# A minibinder against a Flavobacterium oxidoreductase

The target is an NADPH-dependent oxidoreductase from Flavobacterium, or possibly one domain of it. The site comprises a β-strand, neighbouring helices and a loop near the C-terminus.

Target sequence: MSTILAFAGSNSSTSINHQLVTYLTTQLKETSFELFKLSDMDLIVYSEDEQRDNGFPSSINQIYKHIQAAEGLVISVNEHNSNPSAFFKNVLDWLSRLDRKFLDGKKVFLLSASTGARGGMSALEVVEKLIPRFGGEVVSTYSFPSFKENFSVEETKISNEDIKNEIVAKLHQFEAVLK

Starting binder, 72 residues: SFVLIRAGPASDEAIAEAAAEIKNPDGKPAEERRYLKELMPVRIGQLDGTKSPEMKRIRKELLAVKKSGALN

Structure prediction before any mutation:
Amino acid sequence: MSTILAFAGSNSSTSINHQLVTYLTTQLKETSFELFKLSDMDLIVYSEDEQRDNGFPSSINQIYKHIQAAEGLVISVNEHNSNPSAFFKNVLDWLSRLDRKFLDGKKVFLLSASTGARGGMSALEVVEKLIPRFGGEVVSTYSFPSFKENFSVEETKISNEDIKNEIVAKLHQFEAVLK
Amino acid sequence: SFVLIRAGPASDEAIAEAAAEIKNPDGKPAEERRYLKELMPVRIGQLDGTKSPEMKRIRKELLAVKKSGALN
């Protein structure tokens, strides 16, 4: 049985990318999932000195074990200054020092949501280029624009039917690839 | 620390059981309340588009719990 690991690349307690990825996991039809909420993760900034003196954070080891167990990942990244957040970059830095190919054999559905019309497209493109460096394969992407207009926080769902149909179809195609 | 939800497609019975726990948070340990707070939007989303009148009612009840902030 295939297992998907899902999370947002944000440590904000009100993360829109976490809300999006949470909703998407609820639309999976045939696949078990594990959903991380990273908002409470207190991750020290990677440095060679920190690694040498204190080793790897327990949170990084835990995420790594779940990545190794999953067949596919659904990752939604937020955008800061045309890049993924410093938090997410730090997660990638720690994981890549633990295992340079920590995504080896993993298929990824990569997303980004923003409140702007571009839907985090710049951060999405940055991370898309990084995933293969870690051994992963980006199977599909989705740029989710104008979050406040297209996602109802009150109803906890995508409120734009055209966007819902498009992104859920991509999710189901991703699910089929894992089989 | 972080919260991990492990699930998959859920039966109406499993969702109803989770909803009962979510609606009755009093006396639960803080760690369990944190877990239920994160489980709640998963169960709400799994009920999106349900045709079952009972499940529609449960979805509305869960949305009311979310709005109230009872698990905060």

The binder's N-terminal loop and first strand lie along the target's Phe33 to Lys37. Its second helix sits by the target's Thr22 and Thr26, and its third faces the target's loop from Val153 to Lys157.

All structures are computed, and each change in binding reflects how a model rates the predicted interface, with nothing measured. Every step mutates the parent sequence, the best binder so far.

## The binder's helices

Problem: What happens with Gln46 to Glu in the second helix, plus Arg59 to Asn and Leu63 to Arg in the third?

Solution: The result is a large predicted loss, and the variant cannot be placed reliably. In the parent, Gln46 rests against the target's Thr26, while Arg59 and Leu63 engage its Glu155. Asn is short and neutral, so it cannot reproduce Arg59's salt bridge, though any of the mutations may contribute.

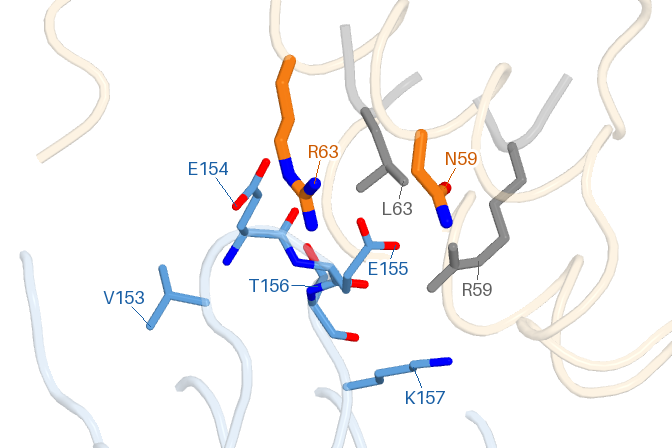
Arg59 to Asn and Leu63 to Arg, laid onto the parent's pose by the target's Val153 to Lys157, with old side chains gray, new ones orange and target residues blue. Dashes in these pictures mark polar contacts in a single prediction; the discussion ignores those that don't recur across predictions.

Problem: How do Leu47 to Ile in the second helix and Lys66 to Leu in the third fare?

Solution: Predicted affinity is lower. Neither residue at 47 makes steady contact. Lys66 hydrogen-bonds to the target's Thr156 and Val153 backbone, which a hydrocarbon side chain cannot do, making Leu66 the likelier cause. Second-helix contacts also lapse.

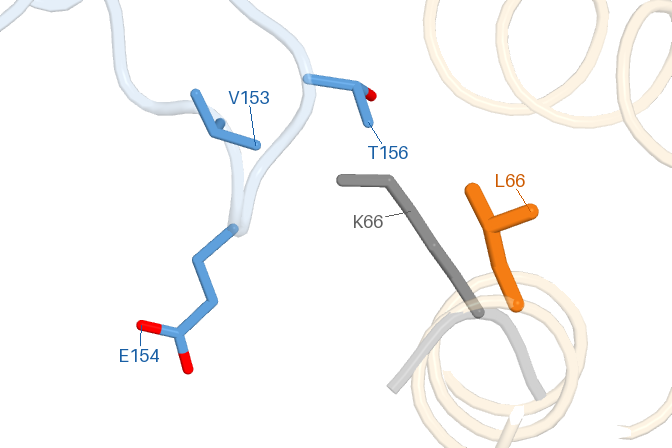
Lys66 to Leu near the target's Val153, Glu154 and Thr156.

## The strand and its flanking contacts

Problem: What follows from Leu4 to Glu and Arg6 to Lys in the strand, with Asp48 to Arg after the second helix?

Solution: Predicted affinity decreases sharply. Lys6 preserves the salt bridge to the target's Glu34, but Glu4 brings a like charge beside it, despite gaining a hydrogen bond to the target's His66. Arg48 gives up Asp48's hydrogen bond to the target's Tyr23 and salt bridges to its Lys157 and Lys164. Repulsion at positions 4 and 48 plausibly contributes.

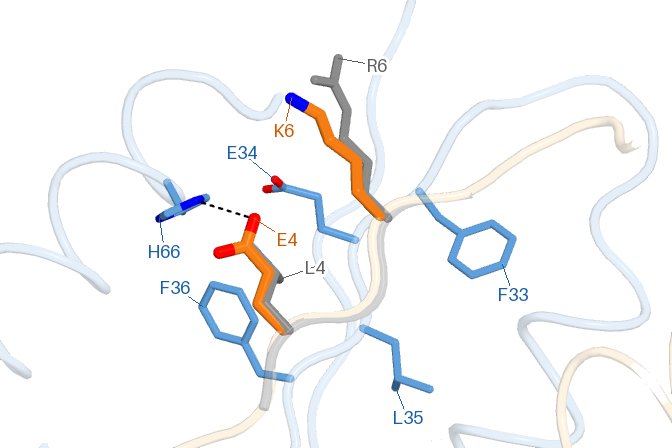
Leu4 to Glu and Arg6 to Lys by the target's Glu34, Phe36 and His66.

Problem: What about Val3 to Leu in the N-terminal loop and Ala7 to Ser in the strand?

Solution: Predicted affinity is essentially unchanged, and the parent stays. Positions 3 and 7 keep their backbone hydrogen bonds to the target's Lys37 and Phe33. Main-chain pairing can accommodate different side chains, which probably explains the tolerance.

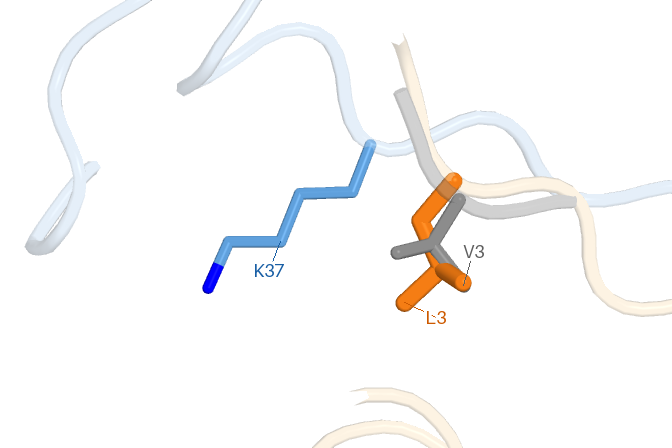
Val3 to Leu beside the target's Lys37.

Problem: Where do Phe2 to Asp, Leu4 to Tyr and Arg59 to Asp lead?

Solution: They are expected to reduce affinity greatly, and no dependable pose emerges. In the parent, Phe2 and Leu4 cover the target's Phe36, a poor partner for a carboxylate. Asp59 would also face the target's acidic Glu155. These possible costs cannot be separated.

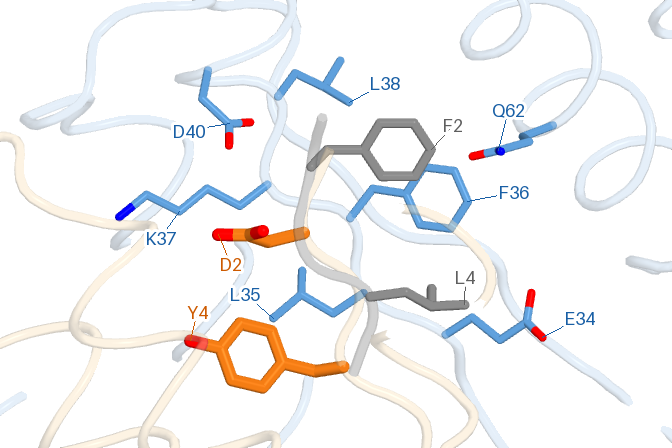
Phe2 to Asp and Leu4 to Tyr near the target's Glu34, Phe36 and Gln62.

## Across the helical face

Problem: What is the effect of Asp48 to Pro, Arg59 to Leu and Leu63 to Ile?

Solution: Predicted affinity is far lower, with the binder's position uncertain. Uncharged Pro and Leu cannot form the parent's salt bridges to the target's Lys157, Lys164 and Glu155, which may matter more than exchanging isomers at 63.

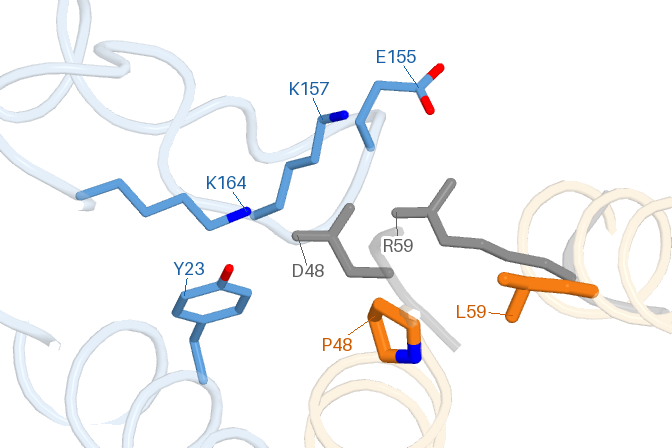
Asp48 to Pro and Arg59 to Leu, overlaid on the parent's pose by the target's Tyr23, Glu155, Lys157 and Lys164.

Problem: How does the binder respond to Val42 to Gln in the second helix, with Lys66 to Ile?

Solution: A large predicted loss follows, without a trustworthy pose. Val42 nestles against the target's Thr26 and Phe33, where a longer, polar Gln may fit badly. Ile66, like Leu before it, lacks Lys's hydrogen-bonding tip.

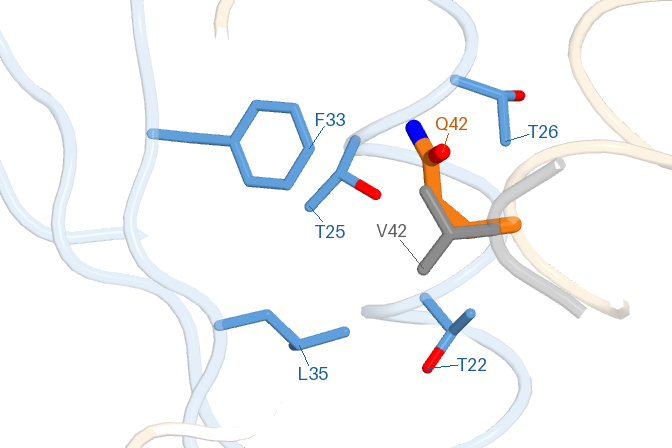
Val42 to Gln by the target's Thr22, Thr26, Phe33 and Leu35.

Problem: And Ala7 to Gln, Glu38 to Asp in the second helix, and Leu63 to Phe?

Solution: Predicted affinity falls steeply, and the model cannot settle the complex. The shorter Asp may strain Glu38's salt bridge to the target's Lys37. The other mutations add bulk beside the target's Phe33 and Glu155, so the cause remains open.

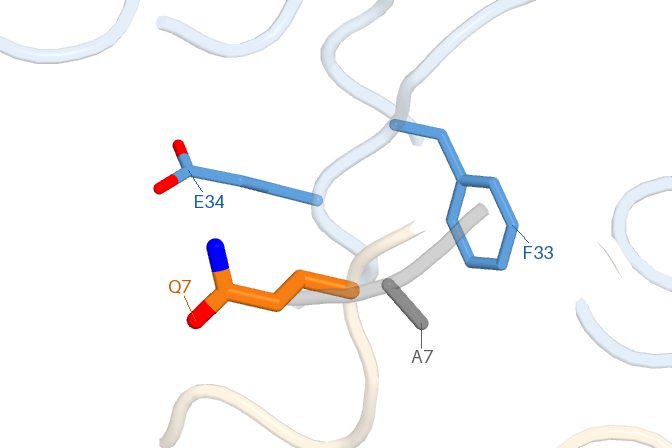
Ala7 to Gln beside the target's Phe33 and Glu34.

## The ends of the strand

Problem: What comes of Phe2 to Lys, Pro9 to Gln just beyond the strand, and Glu38 to Gln?

Solution: Predicted affinity is much lower. Of Phe2's target partners, Phe36, Ser59 and Gln62, Lys2 retains only Gln62. Gln9 merely grazes the target's Lys29, where Pro rested. Gln38 still touches the target's Lys37 but has no charge for a salt bridge.

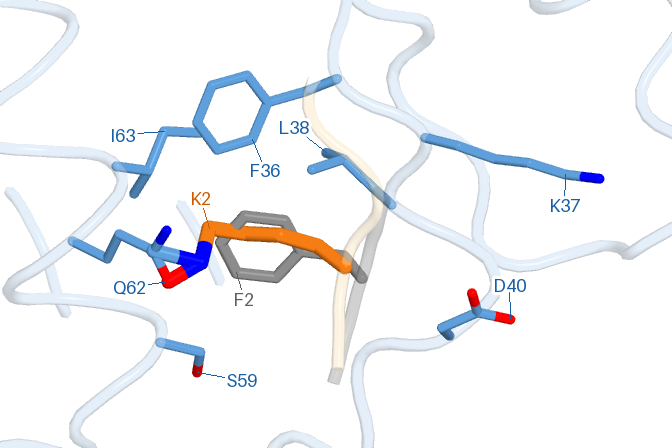
Phe2 to Lys near the target's Phe36, Ser59 and Gln62.

Problem: What does Phe2 to Asp do alongside Ile5 to Tyr in the strand?

Solution: The pair gives a large predicted loss. Tyr5 keeps the backbone bond to the target's Leu35 and adds contact with its Lys37. Asp2 leaves the target's Phe36 and only brushes its Gln62, suggesting that lost nonpolar contact is the main cost.

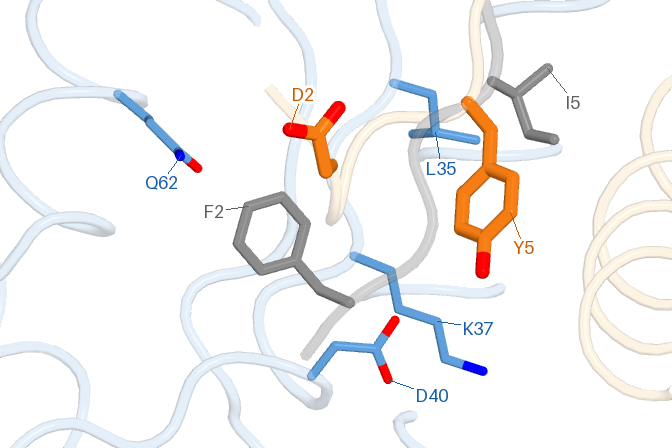
Phe2 to Asp and Ile5 to Tyr by the target's Leu35, Lys37 and Gln62, with the old binder laid onto the new pose.

Problem: How do Phe2 to Pro, Val3 to Thr and, in another loop, Pro25 to Ser compare?

Solution: Predicted affinity increases, and this variant becomes the parent sequence. Pro2 sits against the target's Phe36 and Met41, so an aromatic ring appears dispensable. Thr3 resembles Val in shape but carries a hydroxyl; it keeps the backbone pairing and adds hydrogen bonds to the target's Asp40. Position 25 has no steady contact either way. No mutation can be credited alone.

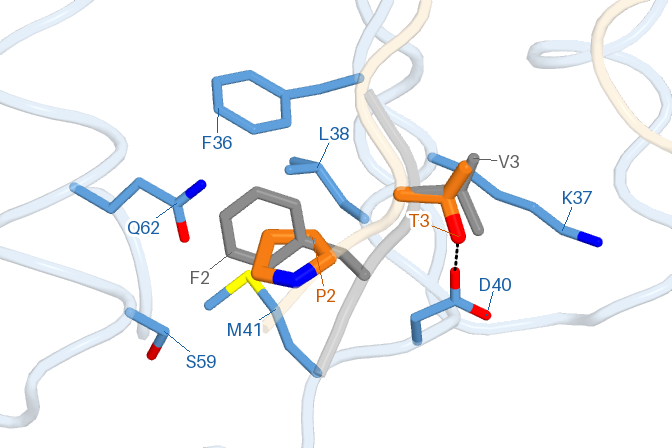
Phe2 to Pro and Val3 to Thr near the target's Phe36, Lys37, Asp40 and Met41.

## Around the target's Thr156

Problem: What happens with Leu4 to Val and Lys66 to Tyr?

Solution: These are expected to reduce affinity. The shorter Val4 touches the target's Phe36 but no longer its Glu34. Tyr66 leans on the target's Thr156 and forfeits the hydrogen bond to its Val153 backbone. The binder's Ile44 and Asp48 also lose packing, so the cost may be distributed.

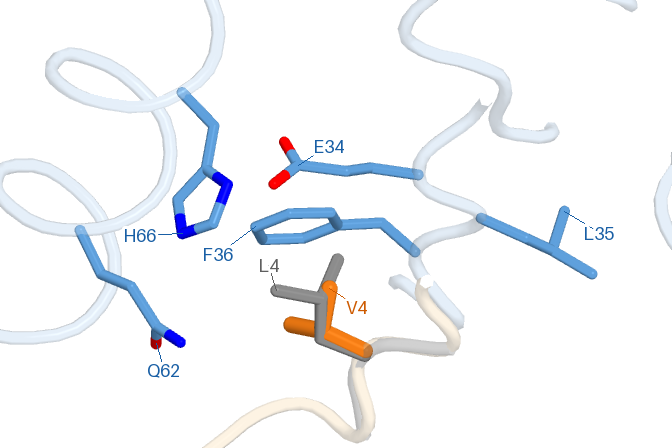
Leu4 to Val by the target's Glu34 and Phe36.

Problem: What about Ser11 to Asn in a loop and Pro41 to Tyr in the second helix?

Solution: There is a predicted gain, and both mutations join the parent sequence. Pro41 touched the target's Thr22, whereas the longer Tyr reaches its Thr156. The binder's Lys66 gains a hydrogen bond to the target's Glu154 backbone. Position 11 has no steady contact before or after, so Tyr41 is the likelier contributor, through packing or by relieving a helix of proline.

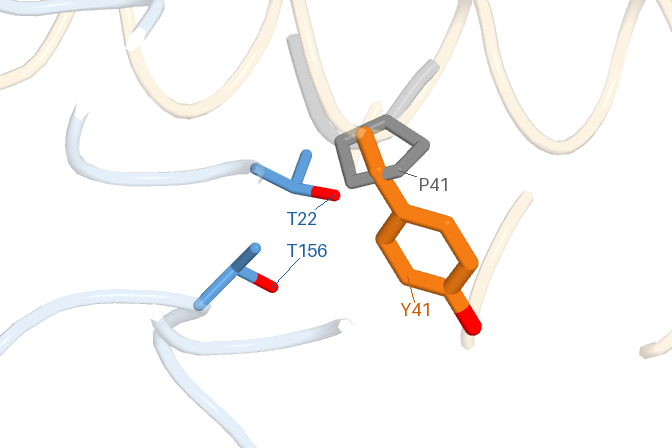
Pro41 to Tyr with the target's Thr22 and Thr156.

## The target's strand and adjoining loops

Problem: What results from Pro2 to Leu, Thr3 to Val and Ala7 to Gln?

Solution: Predicted affinity decreases. Leu2 keeps Pro's contacts and adds the target's Gln62 and Ile63, while Gln7 retains Ala's hold on the target's Phe33. Val3 loses the hydrogen bond to the target's Asp40, and the binder's Val42 slips off that same Phe33. Either loss may contribute, and broader contact at 2 does not secure a gain.

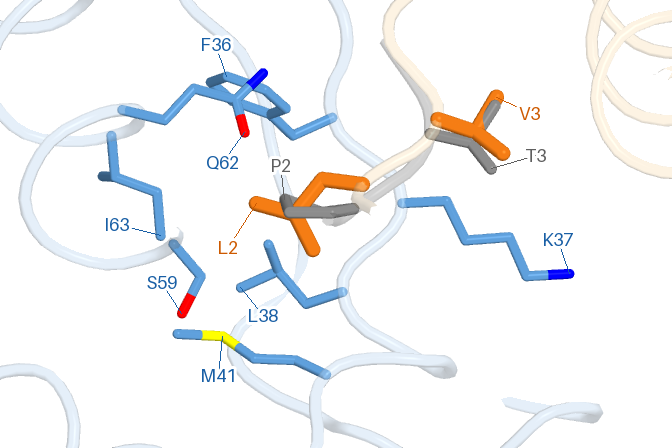
Pro2 to Leu and Thr3 to Val near the target's Phe36, Lys37, Leu38 and Met41.

Problem: How do Ile5 to Glu and Glu38 to Lys play out?

Solution: Predicted affinity drops heavily. Glu38 was bonded to the target's His18 and Lys37; Lys38 holds neither, plausibly repelled by Lys37. Glu5 picks up the His18 hydrogen bond, but the pose shifts and the binder's Arg6 loses its salt bridge to the target's Glu34. An acid at 5 seems no substitute for one at 38.

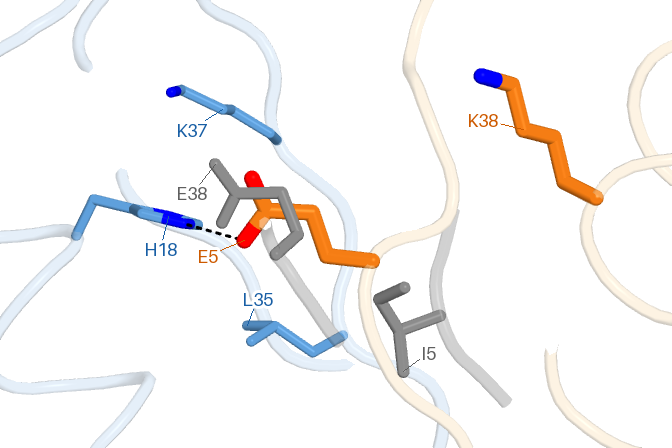
Ile5 to Glu and Glu38 to Lys by the target's His18, Leu35 and Lys37.

Problem: What follows from Glu38 to Phe and Gln46 to Arg?

Solution: The predicted loss is large, and the binding mode is unresolved. Phe cannot supply Glu38's hydrogen bond or salt bridge, and Arg46 would bring charge and length to the contact with the target's Thr26. Either could be responsible.

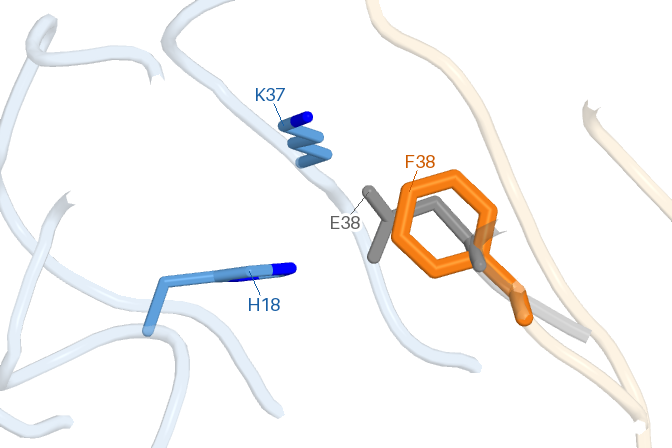
Glu38 to Phe near the target's His18 and Lys37.

Problem: What is the effect of Pro9 to Lys with Arg59 to Lys?

Solution: Predicted affinity is far lower. Lys9 trades Pro's packing along the target's Lys29 to Thr31 for a hydrogen bond to the Lys29 backbone. Lys59 stays positive yet loses hold of the target's Glu155, suggesting that Arg's reach and branched guanidinium group matter beyond charge.

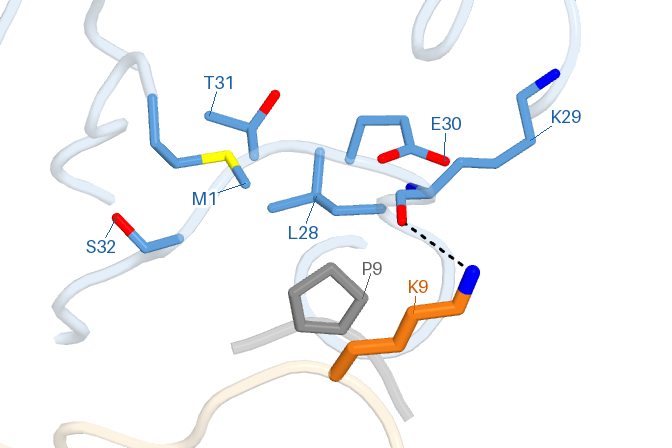
Pro9 to Lys by the target's Lys29, Glu30 and Thr31.

## What this target wants

The best design carries Phe2 to Pro, Val3 to Thr, Ser11 to Asn, Pro25 to Ser and Pro41 to Tyr. Its interface is modelled with confidence, and its predicted affinity is far higher than at the start.

Final sequence: SPTLIRAGPANDEAIAEAAAEIKNSDGKPAEERRYLKELMYVRIGQLDGTKSPEMKRIRKELLAVKKSGALN

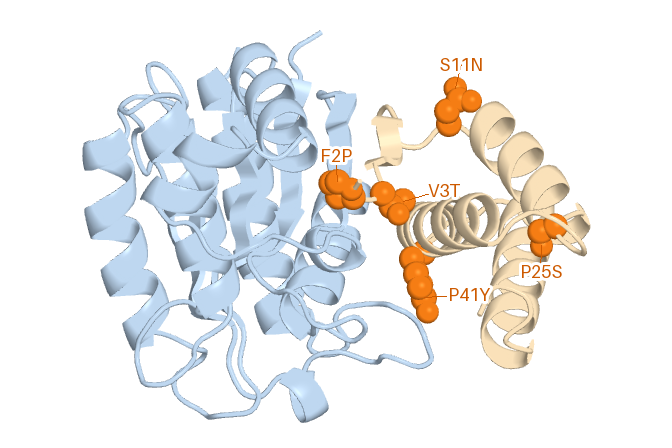
The whole final complex, with the target pale blue, the binder pale orange and side chains that differ from the start as orange spheres.

Since mutations came in groups, individual preferences are inferences. The predictions favor backbone pairing through binder positions 3, 5 and 7, with Pro2 and Leu4 covering the target's Phe36, Thr3 bonding to its Asp40, a basic residue at 6 facing its Glu34, and Pro9 against the adjoining loop.

On and around the helices, they favor Tyr41 and Ile44 against the target's Thr156, a compact nonpolar Val42 by its Phe33, and Gln46 and Leu63 left as they are. They also favor matched polar partners: Glu38 for the target's His18 and Lys37, Asp48 for its Tyr23, Lys157 and Lys164, Arg59 for its Glu155, and Lys66 for the backbone of its Val153 and Glu154.

The predictions argue against charge at binder position 2, an acid at 4, removing or reversing the charges at 38, 48 and 59, and hydrophobic replacements at 66. Even charge-preserving swaps at 38 and 59 appear only in variants with large predicted losses, so side-chain reach deserves as much attention as charge.